# An antibody Fv against a YkoF-domain protein

The target was a bacterial protein annotated as containing a putative thiamin/hydroxymethyl pyrimidine-binding YkoF domain.

Target sequence: MFLTAQVSMYPLRQTHLSPVISKALGIFREHGLEVTAGTMSSLVSGPDEALFAAIKEAFQQTASQGDIVMSLTLSNACPIS

Starting Fv: VH: QVQLQESGPGLVAPSQSLSITCTVSGFSLSYYQDNWVRQPPGKGLEWLGMISLYGQIGYNSALKSRLSISKDNSKSQVFLKMNSLHTDDTARYYCARRELGGKYYWGQGTTVTVSS VL: DIVLTQSPASLSASVGETVTITCRASGNIELILAWYQQKQGKSPQLLVYYADNLADGVPSRFSGSGSGTQYSLKINSLQPDDFGSYYCQHSYSFPRTFGGGTKLEIK

Here is the predicted structure of the unmutated complex.
């Protein structure tokens, strides 16, 4: 099943947010997902098994560096152009 | 536990094609990517390409026109094909499976010699 | 392609010393970097992934660090078993590339 996720990450009580977000995007790309990066929200799409595996890895790797919140919106629907 | 073993031709003539089979025993409970890596005698490691659990394929940019990676899940096998061999393609060829959680399993490698 | 430049290319050190091997990327790889050890005649073995995570079974005297384009592998209290070759590799994007390697010889 092909999924699209809007992913937002909010590192808590951290002075530098960009390295945490960039590491998460790199993990998504390493899992072969298509990533369209935004300022604090990114679109990530691909097969559902790869997407969920990448979300788990990205959360674990970034949470080891401090408290974070990850917000996900998932859809199997085609985006309206 | 996952184990990988490469099987290849040993000796191949220049301009011919190379085919190597990676046979995987054991099973993975999580996402994985199967990589091909080679090492010429006395030289460093060179990444050739990969195929993921879900069939995503990536190739070394310089070798892409000569490489093909595929798999047969029913036989637990991954395949590397390389066309138009040169003597510079002489190397030990490895397959390796990367799993989540820092798990990375390597085959012992198979030596391919490209010579007249 | 992102090129990884390792330095030094070779290194000699005594048992008990601390050594550091560096890996510089031609573009930002955002911590998606691994380190491998390869002993003579053997397959590579993973030491570090995501820049600073030790693989299972790797002694704590090994450590990885870095960010952006600059990364390091540090080996404290060098042991005779540590000689061999060390490689960095990124998997941030395709193609994945290895550094040129560092040969560690123990005197």
């Amino acid at each position: 099943m092909f999924l699209t996720a809007q992913v937002s990450m909010y590192p808590l009580r951290q002075t530098h947010l960009s390295p945490v977000i960039s590491k998460a995007l790199g993990i998504f790309r390493e899992h072969g997902l298509e990533v369209t990066a935004g300022t604090m929200s990114s679109l990530v799409s691909g097969p559902d098994e790869a997407l969920f595996a990448a979300i788990k890895e990205a959360f674990q790797q970034t949470a080891s560096q401090g408290d974070i919140v990850m917000s996900l919106t998932l859809s199997n629907a085609c985006p309206i152009s | 536990q996952v184990q990988l073993q490469e099987s290849g031709p040993g000796l191949v003539a220049p301009s011919q094609s190379l085919s190597i089979t990676c046979t995987v025993s054991g099973f993975s409970l999580s996402y994985y990517q199967d990589n091909w890596v080679r090492q010429p005698p006395g030289k460093g490691l060179e990444w050739l390409g990969m195929i993921s659990l879900y069939g995503q394929i990536g190739y070394n940019s310089a070798l892409k026109s000569r490489l093909s990676i595929s798999k047969d899940n029913s036989k637990s096998q991954v395949f590397l094909k390389m066309n138009s061999l040169h003597t510079d393609d002489t190397a030990r060829y490895y397959c390796a499976r990367r799993e989540l959680g820092g798990k990375y399993y390597w085959g012992q490698g198979t030596t391919v010699t490209v010579s007249s | 392609d992102i090129v990884l430049t390792q330095s030094p290319a070779s290194l000699s050190a005594s048992v008990g010393e601390t050594v550091t091997i560096t890996c510089r990327a031609s573009g930002n790889i955002e911590l998606i970097l691994a380190w491998y050890q390869q002993k003579q005649g053997k397959s590579p073995q993973l030491l570090v992934y995501y820049a600073d995570n030790l693989a299972d079974g790797v002694p704590s005297r090994f450590s990885g660090s870095g960010s952006g384009t600059q990364y390091s592998l540090k080996i404290n209290s060098l042991q005779p078993d540590d000689f061999g070759s060390y490689y960095c590799q990124h998997s941030y994007s395709f193609p994945r590339t290895f550094g040129g390697g560092t040969k560690l010889e123990i005197k």

The site was largely helical. The starting light chain lay along S22 to E30 and reached E57 and Q61, while the heavy chain covered E30 to G32, E49, A50 and A53. Binder residues carry H: or L: for heavy or light chain, target residues have no prefix, and numbering is sequential along each chain.

All structures were modelled, and every effect reflects a computed interface score rather than a measurement. Each candidate was built on, and compared with, the best design so far, called the reference.

## L:L31W and L:Y50R

L:L31 rested on K23, while L:Y50 packed against I27, E30, E57 and Q61 and hydrogen-bonded to both glutamates. The candidate was predicted to bind worse. Tryptophan kept the K23 contact and arginine formed salt bridges with E30 and E57, but packing on I27, E30 and Q61 disappeared, as did hydrogen bonds from L:N53 and L:S91. Charge pairing may have been poor compensation for the ring.

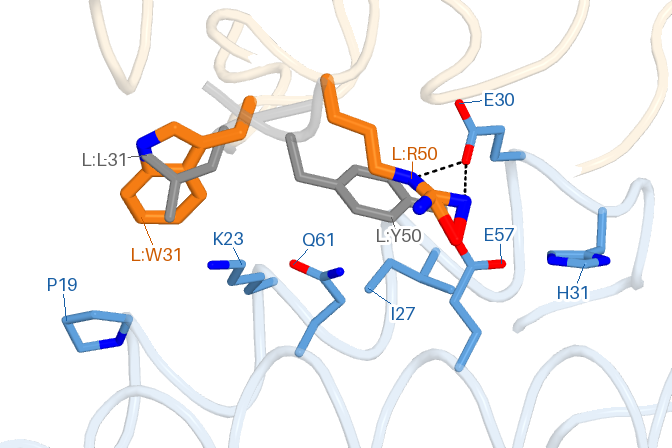
L:Y50R and L:L31W near K23, I27, E30 and E57, with old side chains gray, new ones orange and target residues blue. Throughout, dashed lines are the polar contacts of just the one model drawn; a bond that most other predictions lack is treated as absent in the text.

## H:Y31R and L:I32V

H:Y31 lay against H31 and A53 and hydrogen-bonded to the H31 backbone; L:I32 sat on G26. The pair was predicted to be strongly deleterious. No reliable binding mode emerged, so lost packing at either position was only a possible cause.

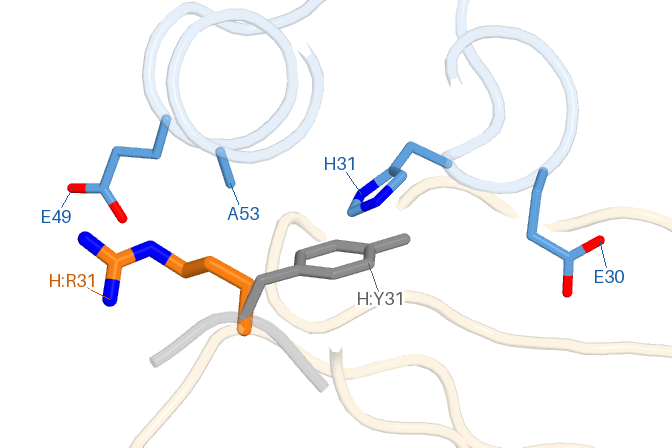
H:Y31R with E30, H31, E49 and A53.

## H:Y54T and L:Y50Q

H:Y54 covered E49 and A50 and bonded to the E49 backbone, while L:Y50 spanned I27, E30, E57 and Q61. Replacing both was predicted to impair binding severely. The model could not place the Fv with confidence, perhaps because each chain had lost a broad aromatic surface.

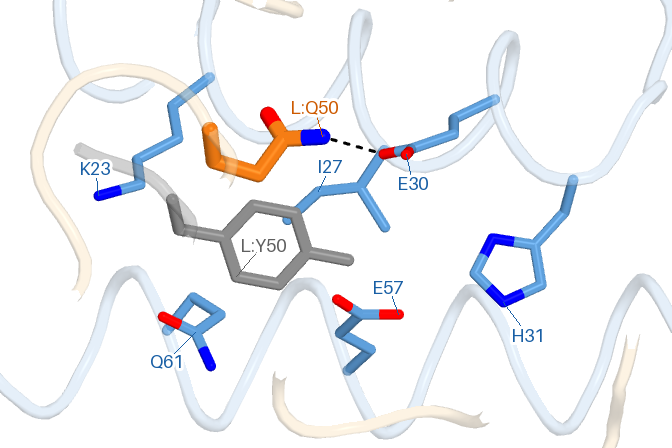
L:Y50Q with I27, E30, E57 and Q61.

## H:Y31M and H:R98N

These replacements removed the ring over H31 and A53 and the arginine that formed a salt bridge with E30. The candidate was far inferior by the score. Its pose was too uncertain to interpret, although neutral asparagine could not have supplied that salt bridge.

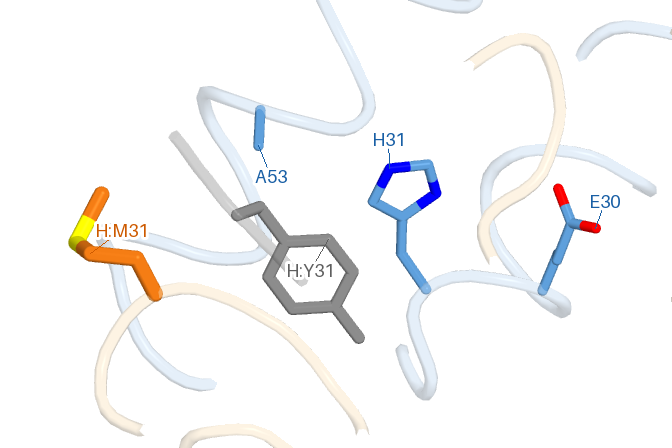
H:Y31M, laid onto the earlier design's pose, with E30, H31 and A53.

## L:E30L and L:L31M

In CDR-L1, L:E30 packed against S22 and L:L31 against K23. The replacements were predicted to improve binding, and this candidate became the reference. Leucine extended across S22, L25 and G26, methionine stayed on K23, and the L:Y50 backbone gained a hydrogen bond to K23. H:Q33 and L:Y92 lost hydrogen bonds. Better nonpolar coverage of the helix was a plausible explanation, though neither replacement was tested alone.

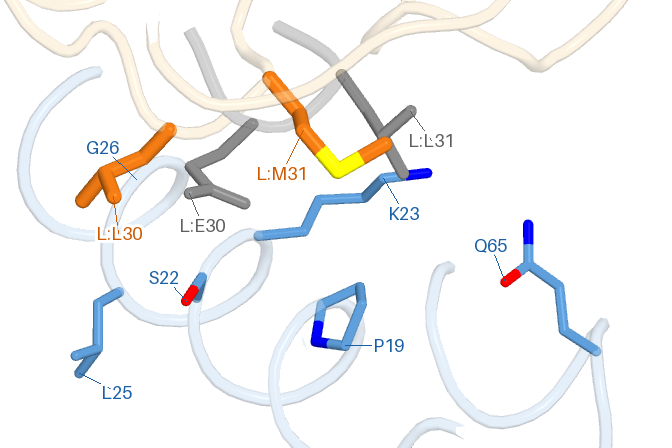
L:E30L and L:L31M with S22, K23, L25 and G26.

## L:L30I and L:Y49V

L:L30 now covered S22, L25 and G26, whereas the framework residue L:Y49 only grazed Q61. This pair was predicted to be deleterious. Both new side chains kept their predecessors' contacts, and hydrogen bonds even appeared elsewhere, so the contacts did not explain the loss.

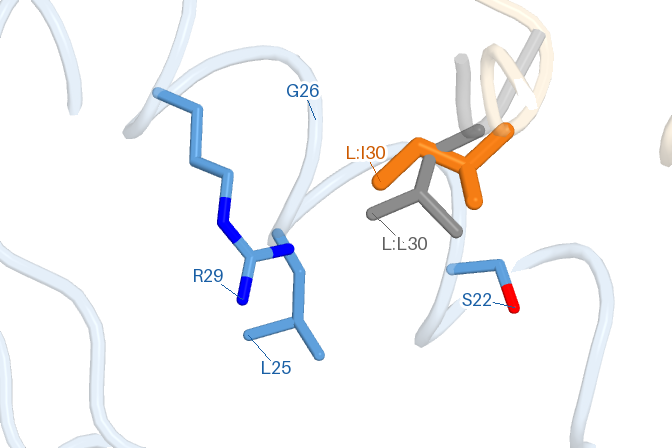
L:L30I with S22, L25, G26 and R29.

## L:L30G and L:N53W

Here L:L30 lost the side chain covering S22, L25 and G26, and tryptophan replaced L:N53, which hydrogen-bonded to K23 and Q61. The combination was predicted to destabilize the complex. Tryptophan spread over K23, Q61, T62 and Q65 and bonded to Q65, but glycine scarcely reached the helix, and L:I32 came off I27. The added surface apparently did not repay the lost packing and polar contacts.

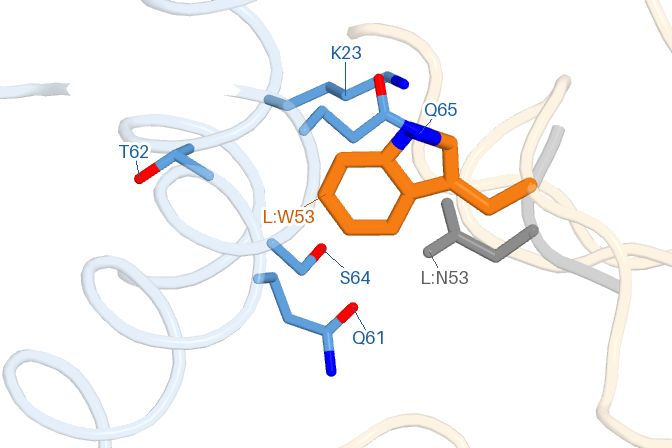
L:N53W with K23, Q61, T62 and Q65.

## H:L100K and L:L30E

H:L100, in CDR-H3, packed against K56 and E57; L:L30 gave up its cover of S22, L25 and G26 in reverting to glutamate. The candidate was predicted to bind worse. Glutamate found a salt bridge with R29 and a bond to the G26 backbone, while the lysine sat close to the like-charged K56. Repulsion, lost nonpolar packing or both could have been responsible.

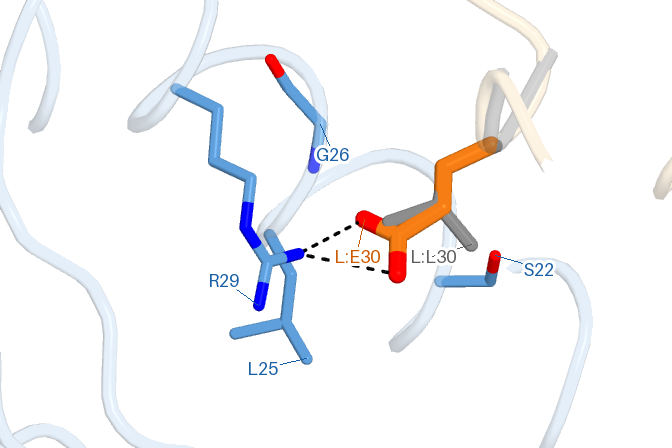
L:L30E with S22, L25, G26 and R29.

## H:L100D and L:N53E

Acids replaced H:L100, against K56 and E57, and L:N53, bonded to K23 and Q61. Together they were predicted to stabilize the complex, and both were carried into the new reference. L:E53 made a salt bridge with K23, packed on Q61 and hydrogen-bonded to Q61 and Q65. H:D100 bonded to H31, and the H:G101 backbone to E57. These polar contacts probably outweighed the aspartate's closeness to acidic E57 and the loss of a salt bridge between H:R98 and E57.

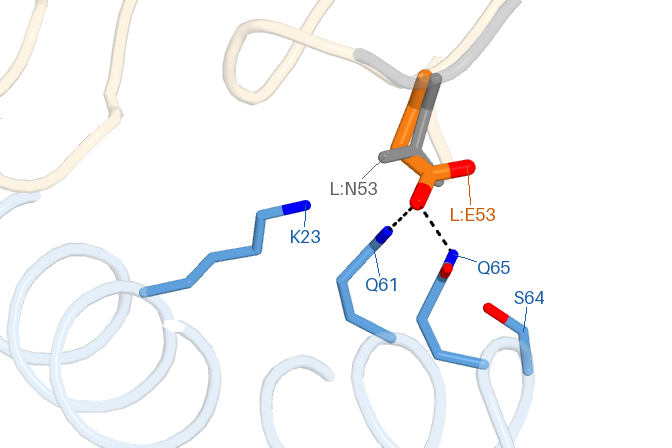
L:N53E with K23, Q61, S64 and Q65.

## H:K103R and L:Y92S

H:K103 had no persistent contact with the target, and L:Y92 lay on G26 and R29. The pair was predicted to be neutral, leaving the reference unchanged. Arginine likewise found no steady partner. L:S92 bonded to R29 through its backbone and L:M31 reached P19, which may have offset the missing ring.

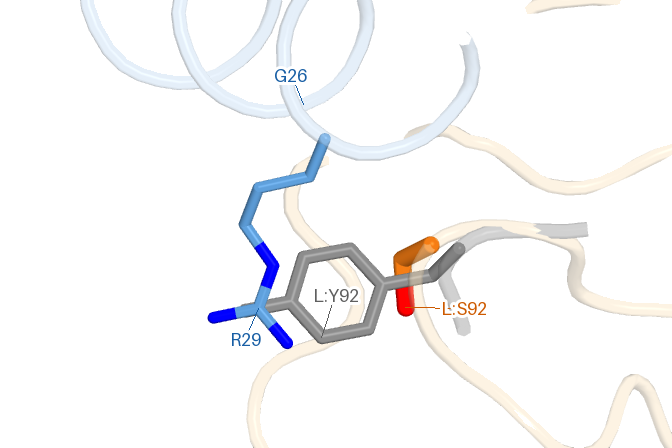
L:Y92S with G26 and R29.

## H:Y31W and H:G101N

H:Y31 packed on H31 and A53, and H:G101 bonded to E57 through its backbone. The candidate was predicted to bind much worse. Both positions kept those contacts, though H:R98 stopped packing on E30 and L:E53 lost its bond to Q61. Extra bulk may have disturbed the fit, but the contacts hardly accounted for so large a drop.

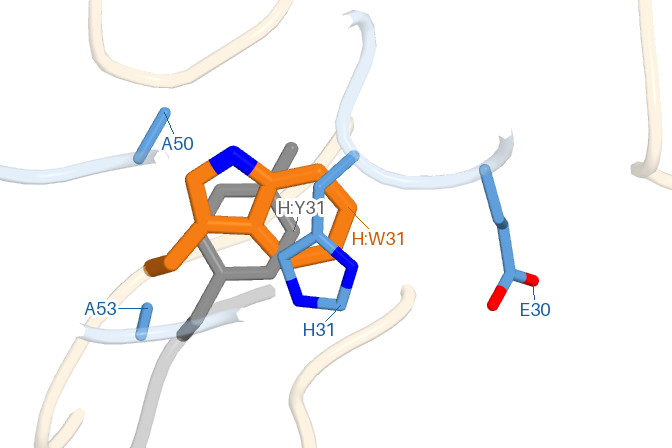
H:Y31W with E30, H31, A50 and A53.

## H:Y31S and H:R98N

H:Y31 covered H31 and A53, while H:R98 both packed against E30 and paired with its charge. Shortening them was predicted to be highly deleterious. Serine and asparagine only brushed those partners, and the light chain lost contacts with K23 and Q61. Weakening the heavy chain's hold seemed to loosen the wider interface.

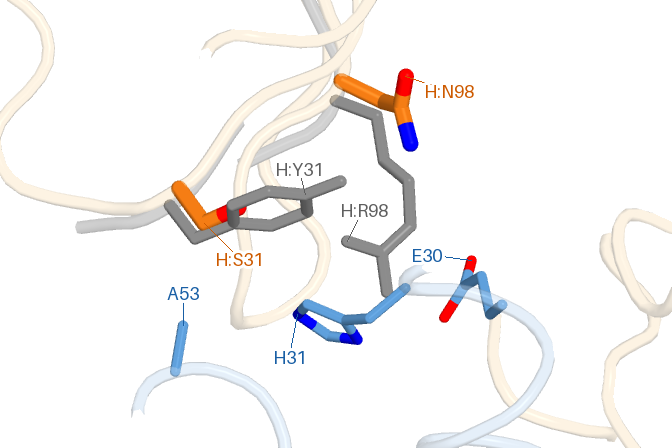
H:Y31S and H:R98N with E30, H31 and A53.

## H:Y31M and H:Q56S

The replacement of H:Y31, on H31 and A53, was this time paired with one at H:Q56, which only skimmed H31 and G32. The candidate was inferior by the score. Methionine held A53 but not H31, serine made no lasting contact, and H:R98 no longer packed on E30. Since H:Q56 had touched so little, the tyrosine was the likelier loss.

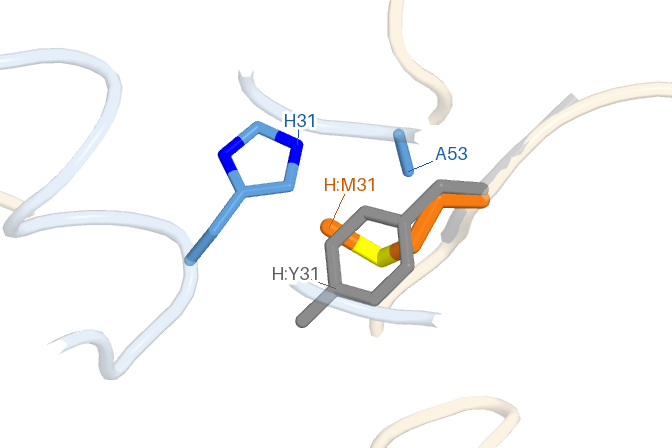
H:Y31M with H31 and A53.

## L:E53D and L:S91A

L:E53 linked K23, Q61 and Q65, and L:S91 packed on and hydrogen-bonded to E30. The predicted effect was neutral, and the reference stood. The shorter aspartate kept only the K23 salt bridge, and alanine made little contact with E30. The lost hydrogen bonds therefore looked dispensable in this setting.

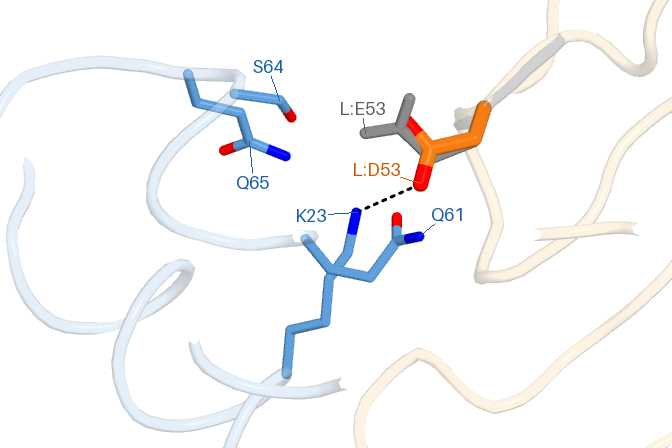
L:E53D with K23, Q61, S64 and Q65.

## H:K103R and L:E53D

Shortening L:E53, the partner of K23, Q61 and Q65, was now combined with replacing H:K103, which lacked a steady partner. The candidate was level with the reference by the score and was not carried forward. Arginine again stayed free, and aspartate retained just the salt bridge, suggesting that charge mattered more than reach at this light-chain position.

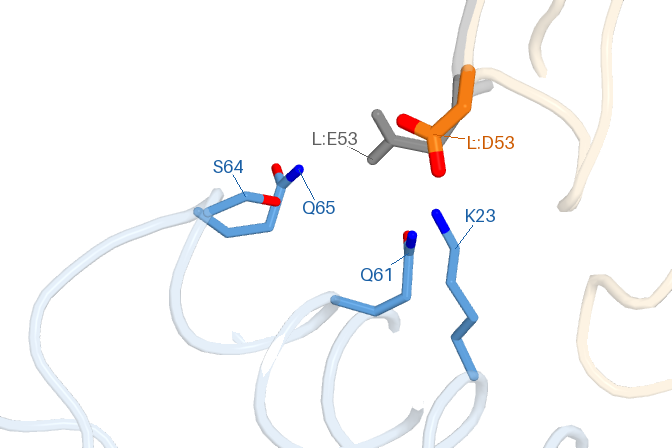
L:E53D beside K23, Q61 and Q65.

## The resulting design

The best design carried L:E30L, L:L31M, H:L100D and L:N53E. It was predicted to bind far better than the starting Fv, although its modelled interface was only moderately confident.

Final Fv: VH: QVQLQESGPGLVAPSQSLSITCTVSGFSLSYYQDNWVRQPPGKGLEWLGMISLYGQIGYNSALKSRLSISKDNSKSQVFLKMNSLHTDDTARYYCARREDGGKYYWGQGTTVTVSS VL: DIVLTQSPASLSASVGETVTITCRASGNILMILAWYQQKQGKSPQLLVYYADELADGVPSRFSGSGSGTQYSLKINSLQPDDFGSYYCQHSYSFPRTFGGGTKLEIK

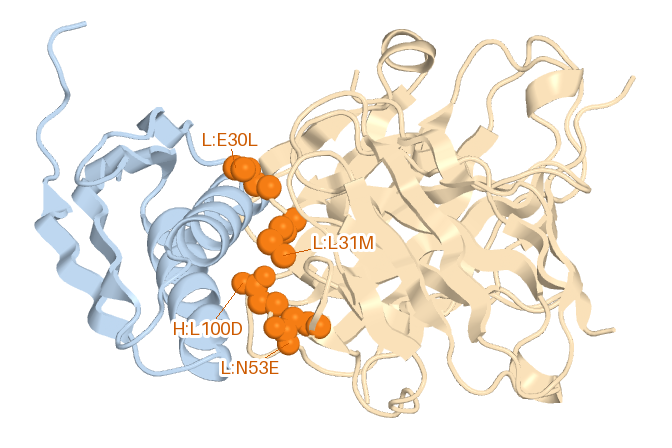
The whole final complex, with the target pale blue, the binder pale orange and side chains that differ from the start as orange spheres.

## What the predictions favored

On the first contacted helix, the predictions favored nonpolar cover: leucine at L:30 over S22, L25 and G26, with L:M31 on K23 and L:I32 over G26, I27 and E30. K23 also suited acidic partners, supplied by L:D52 and by either glutamate or aspartate at L:53. Target E30 was held by the positive charge of H:R98, with backbone bonds from H:Q33 and L:R96. Tyrosines covered the flanks: H:Y31 on H31 and A53, L:Y50 between K23, I27, E57 and Q61, and H:Y54 on E49 and A50. In CDR-H3, the favored design had H:D100 bonded to H31 and kept H:G101 beside E57.

The predictions argued against replacing those tyrosines or H:R98, putting lysine near K56, using glycine, isoleucine or glutamate at L:30, and adding tryptophan at the positions tried. Changes at L:S91, L:Y92 and H:K103 appeared tolerated. Because replacements always came in pairs, these preferences remained inferences, with the most repeated support for keeping H:Y31.